# Reading a nanobody's interface with a DinB family protein

The target is a DinB family protein from a Flavobacteriales bacterium, possibly a single domain: MKNKRANAMTGSLILSLQRHQQVFAGLFANVSRDQINWRSERGKWNMLEAVCHLLDEEREDFRARVKSILDDPTQPLPPIDPEGWVITRKYAEQDFDITVTGFLNERETSVAWLKSLKDPQWDNTYQHPKLGPMSARLFLTNWVAHDLLHIRQITRMHYQYLAANTDISLDYAGKW

The starting binder is a 112-residue nanobody: EVQLVESGGGLVQAGGSLRLSCVASGIILKDSPNAWYRQPPGNERDWVATIIGFMTNYADSVKGRFTVSRDNAKNTLYLQMNSLEPEDTATYYCWDDKAKIWGQGTLVTVSS

The site takes in a target loop (H128 to G132), the adjoining strand (P133, M134) and helical residues R65, E83, L138, F139, N142 and L149. Every structure and outcome here is computed, and none is measured. Numbering runs sequentially along each chain, not by an antibody scheme. Each variant is made from, and compared with, the best design so far, initially the starting binder.

## Along the target's loop and helices

Would M55L with D97M help or hurt, given that binder M55 in CDR2 rests on target L138 and binder D97 in CDR3 on target L131? The pair is predicted to hurt badly. No reliable bound arrangement emerges, and neither mutation can be blamed alone.

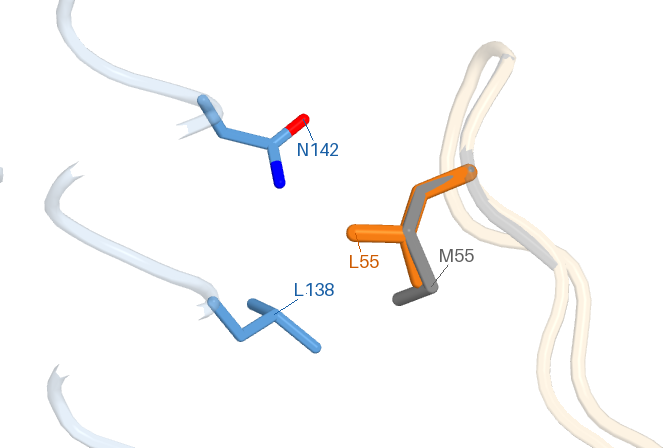
M55L is overlaid on the earlier pose near target L138 and N142, with the old side chain gray, the new one orange and target residues blue. The close-ups each come from a single predicted structure, whose polar contacts are dashed; some don't hold up in repeat predictions, and the text doesn't count them.

How does T50S with D97T compare, when both original residues contact target L131 and T50, in CDR2, also hydrogen-bonds to its backbone? It is expected to underperform by a wide margin, with no dependable pose. Serine keeps the hydroxyl but lacks a methyl group, which may cost packing, though D97T could equally be responsible.

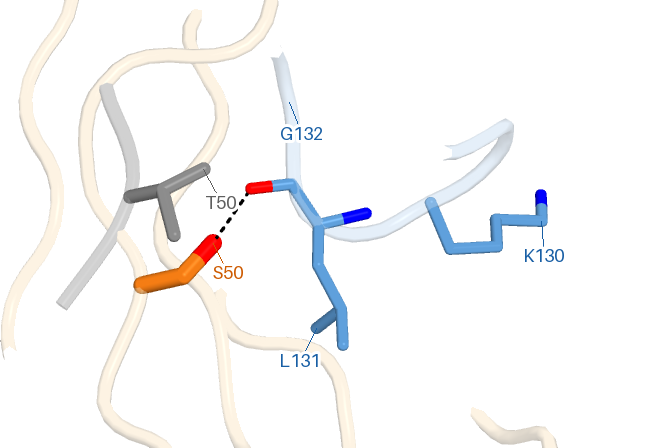
T50S is shown with target K130, L131 and G132.

Is it true that N57D, at a CDR2 residue hydrogen-bonded to the backbone of target P133, would impair recognition? True, predicted recognition suffers, and the binder's placement becomes uncertain. The shape hardly changes, so a negative charge beside a largely nonpolar surface is the likely trouble.

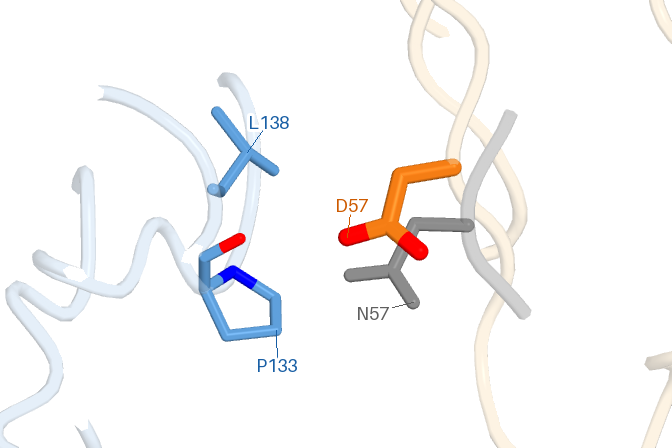
N57D appears beside target P133 and L138.

Would F54D with K100E be a step backward, where F54 in CDR2 lies against target L149 and K100 in CDR3 has no steady partner? Yes, predicted binding worsens, and no clear pose remains. Trading an aromatic ring for a charge beside leucine is a plausible cause, but this variant does not isolate it.

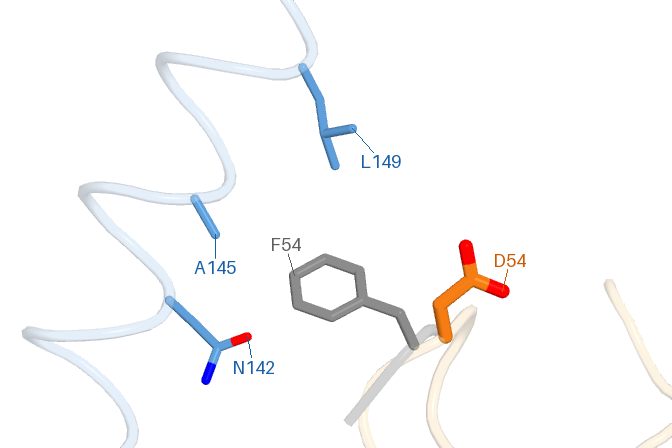
F54D is drawn with target N142, A145 and L149.

Could N57L with W95D boost binding, changing the residue bonded to target P133 and a CDR3 tryptophan that leans on target K130? No, computed binding falls sharply, without a trustworthy pose. Aspartate could complement lysine's charge but cannot cover its hydrocarbon stem as tryptophan can. That may matter here, although N57L's share is unknown.

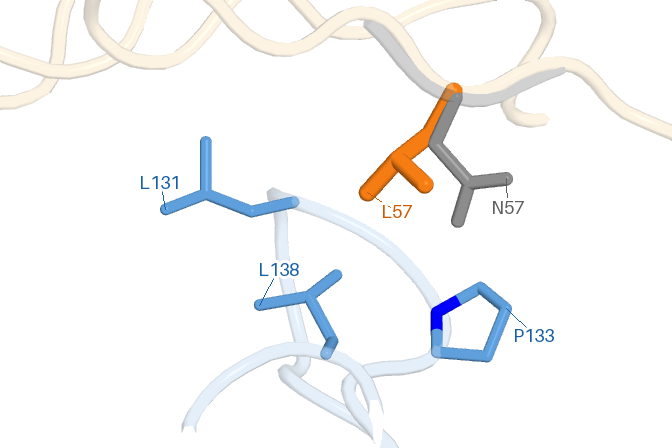
N57L is overlaid on the earlier pose near target L131, P133 and L138.

## Around CDR1 and target L131

Will P33Y with D97I, replacing CDR1 and CDR3 residues that both touch target L131, let the binder engage more strongly? No, it is predicted to engage far less strongly and cannot be placed with confidence. Crowding around L131 is one possibility, and loss of the aspartate's polarity is another.

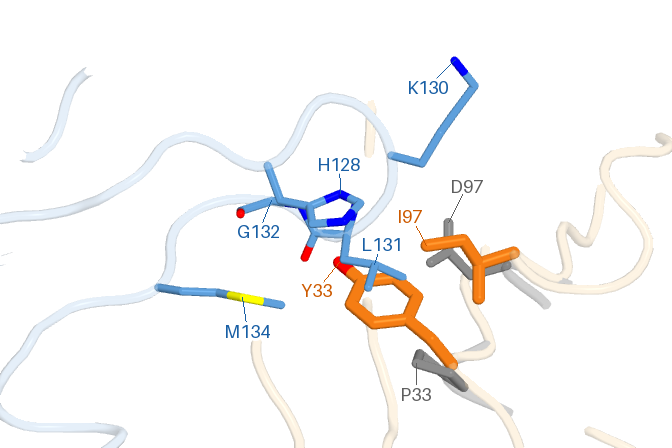
P33Y and D97I are overlaid on the earlier pose near target H128, K130, L131 and M134.

Would D31L help or hurt, given that this CDR1 aspartate sits near the similarly charged target E83? Neither, really: predicted binding is about the same, and the mutation is not kept. The leucine settles against E83, but the level result suggests that the original repulsion costs little.

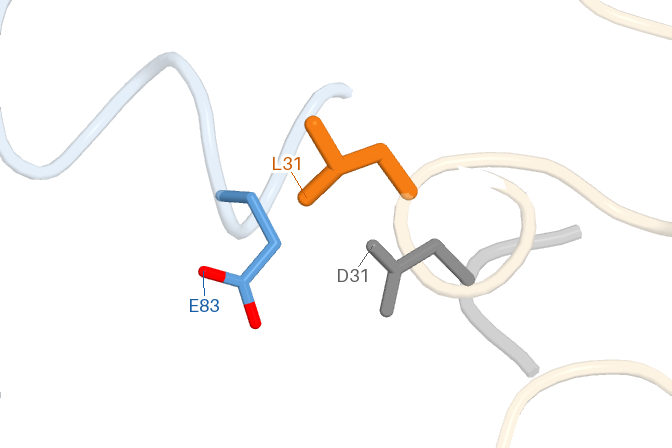
D31L is shown beside target E83.

How does A35Y affect the binder, at a CDR1 position that only grazes target K130 and L131? It is expected to underperform severely, and no convincing pose appears. A light contact need not mean spare room, and tyrosine may simply be too large here.

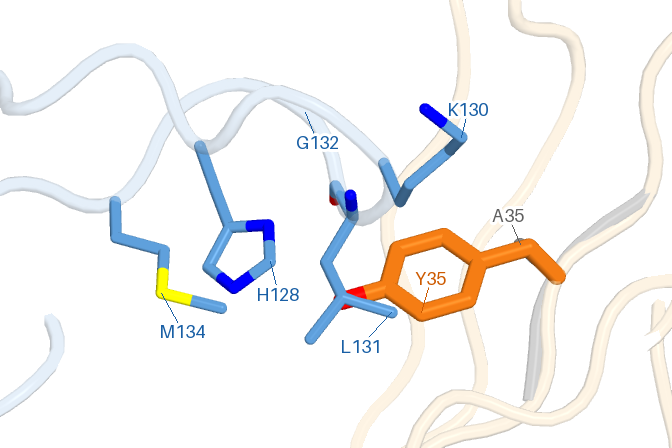
A35Y is overlaid on the earlier pose near target H128, K130, L131 and M134.

Is it true that P33W alone, replacing the proline against target L131, would impair recognition? True, and the predicted loss is large, leaving the pose unresolved. Proline is compact and restricts the backbone, so it may both fit against L131 and hold CDR1 in shape.

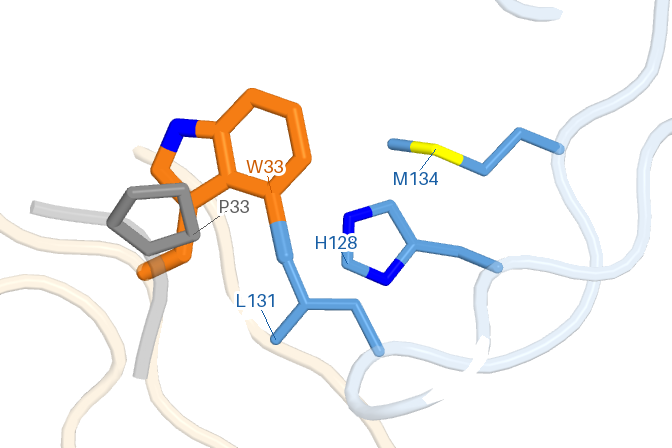
P33W appears with target H128, L131 and M134.

Would P33V with I52L be a step backward, where P33 contacts target L131 and I52 in CDR2 brushes target L131 and M134? Yes, modelled binding worsens greatly, with no reliable placement. Valine is fairly small, so this fits a need for proline's particular geometry, though I52L may contribute.

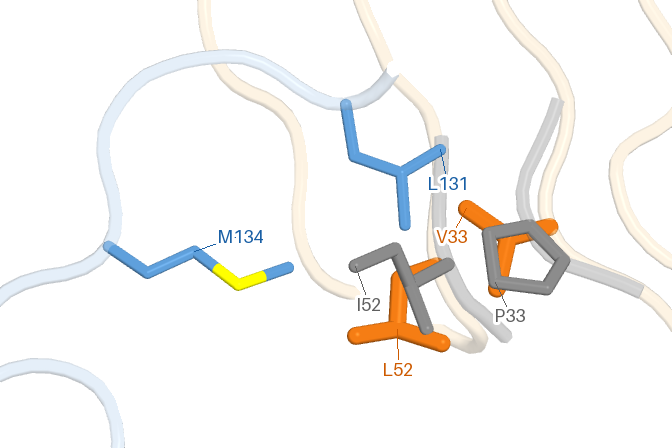
P33V and I52L are drawn with target L131 and M134.

Could D97Y alone boost binding by putting a ring where aspartate meets target L131? No, it is predicted to reduce binding sharply, and the pose is uncertain. Every replacement of D97 so far accompanies a large loss, suggesting that its short, charged side chain matters. Its contact with leucine does not explain why.

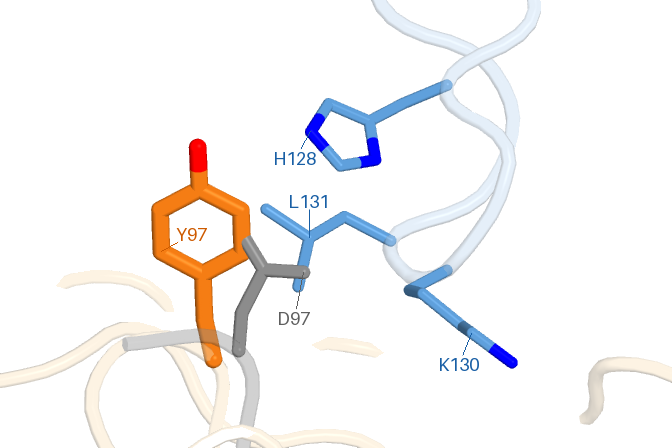
D97Y is shown near target H128, K130 and L131.

Will N34Y, at a CDR1 residue that scarcely reaches target L131, let the binder engage more strongly? Yes, predicted binding is stronger, and this becomes the best design so far. The tyrosine still only skims L131. Elsewhere, binder I52 closes onto L131, while framework Y37 loses its hydrogen bond to the backbone of target P129. Direct contacts do not explain the gain, which may come from a shift in how the binder sits.

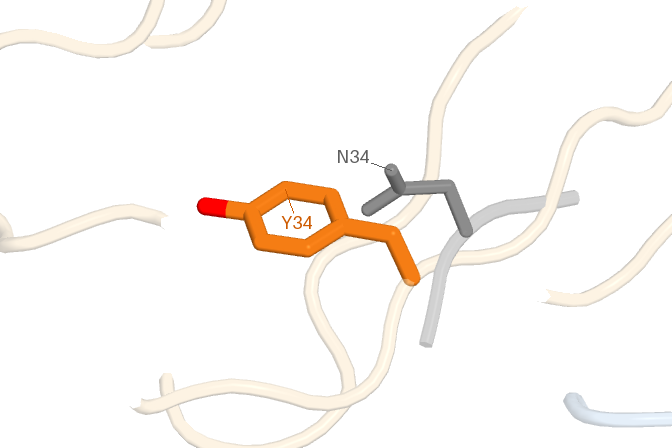
N34Y is shown with no target residue close enough to draw.

## CDR2 and the surface around target L138

Would M55R help or hurt the design carrying N34Y, in which M55 lies against target L138 and N142? It is predicted to hurt, leaving no dependable pose, and methionine stays. Arginine is also long and flexible, but its charged tip probably suits the surface at L138 poorly.

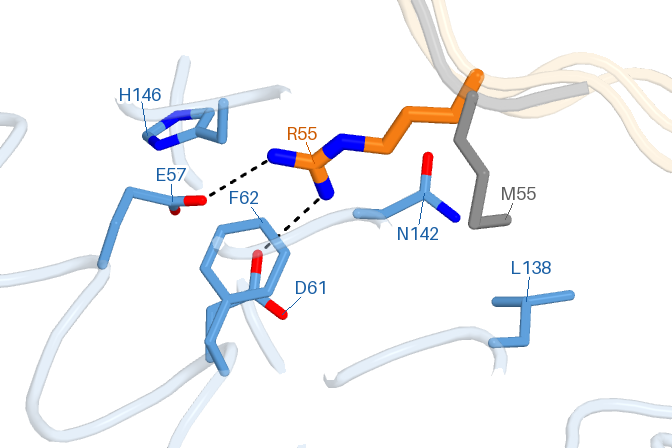
M55R is drawn with target E57, D61, F62, L138, N142 and H146.

How does N57F compare with the best design so far, where N57 bonds to the backbone of target P133 and touches target L138? It is expected to outperform that design, and is carried forward with N34Y. The hydrogen bond goes, but the ring meets target L131, M134 and L138. Broader nonpolar packing seems to outweigh the lost bond, which also fits aspartate's poor showing here.

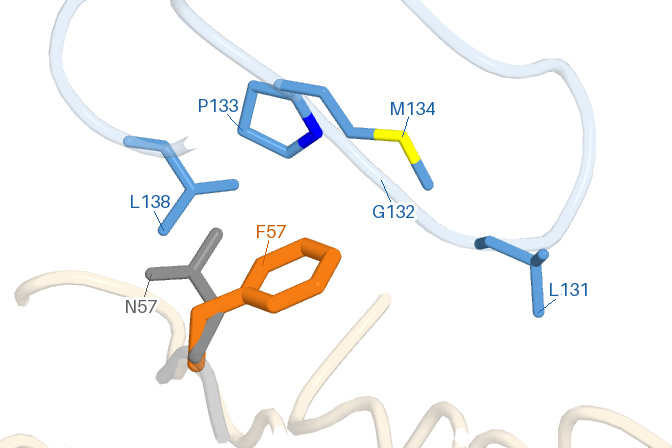
N57F appears with target L131, G132, P133, M134 and L138.

## The CDRs around target L131 and M134

Is it true that Y34L with D97L would impair recognition, when binder Y34 grazes target L131 and binder D97 rests against it? True, predicted recognition is much poorer, with no credible pose. This echoes the other D97 variants, although losing Y34 may also count.

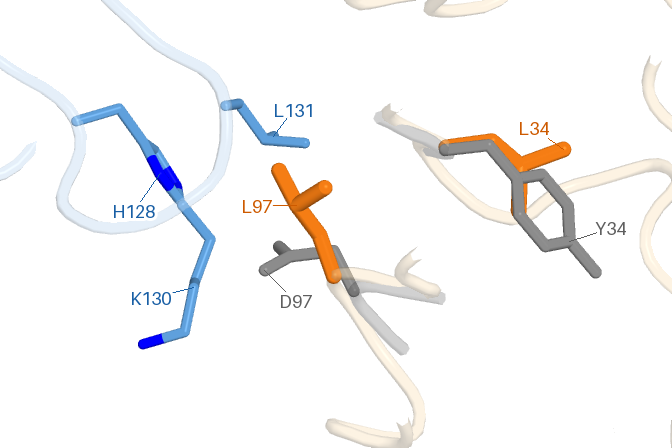
D97L and Y34L are overlaid on the earlier pose near target H128, K130 and L131.

Would I52M with K100E be a step backward, with I52 now only brushing target L131 and M134, and K100 lacking a steady contact? No, it is a predicted step forward, and both mutations join the best design so far. M52 fits against target M134 and F139, while E100 finds no lasting partner. Methionine's longer reach is a plausible reason, but the pair is tested together, so neither gets sole credit.

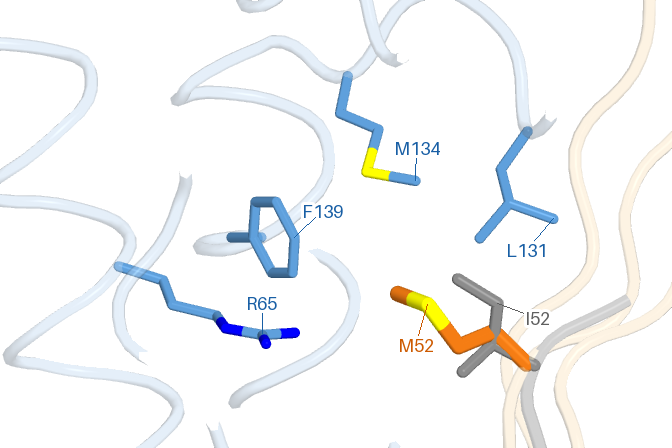
I52M is shown with target R65, L131, M134 and F139.

Could P33K with Y34L boost binding, changing the proline against target L131 and the neighbor that lightly touches it? No, computed binding drops steeply, and neither mutation is kept. K33 still contacts L131 but brings its positive charge near target R65, while L34 remains marginal. Binder K30 loses a salt bridge to target E83, although binder Y37 regains its bond to the backbone of target P129. Repulsion and a reshaped CDR1 could both contribute.

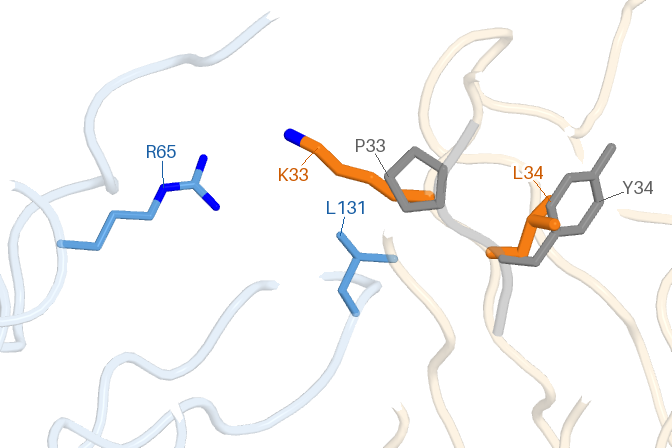
P33K and Y34L are drawn with target R65 and L131.

## The whole interface

The best design overall carries N34Y, I52M, N57F and K100E: EVQLVESGGGLVQAGGSLRLSCVASGIILKDSPYAWYRQPPGNERDWVATIMGFMTFYADSVKGRFTVSRDNAKNTLYLQMNSLEPEDTATYYCWDDKAEIWGQGTLVTVSS

It ranks far above the start in predicted binding, and its interface is modelled with moderate confidence.

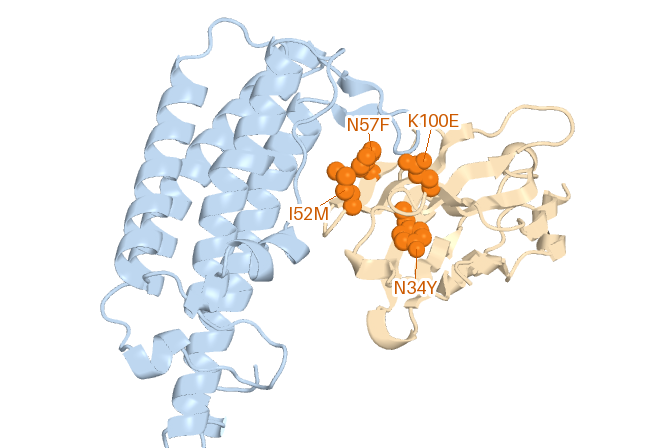
The final complex shows the target in pale blue and the binder in pale orange, with side chains that differ from the start as orange spheres.

At the target's loop, the predictions favor preserving the existing fit. Binder P33 and D97 rest on target L131, while T50 and framework W47 both touch it and hydrogen-bond to its backbone. The binder's aromatic Y37, W95 and W102 lie against target K130. Nearby, a small residue is favored at binder position 35 and tyrosine at 34, though that tyrosine makes little direct contact.

Across the strand and helices, the predictions favor hydrophobic side chains in CDR2. Flexible M52 reaches target M134 and F139, and M55 reaches L138, F139 and N142. Aromatic F54 covers target L149, and F57 covers M134 and L138.

They disfavor charge at binder positions 55 and 57, bulk at 35, and every tested replacement of P33 or D97, though most of those come paired with another mutation. The case against T50S, F54D and W95D rests entirely on paired variants. Swapping binder D31 for leucine to remove the like charge near target E83 brings no predicted benefit.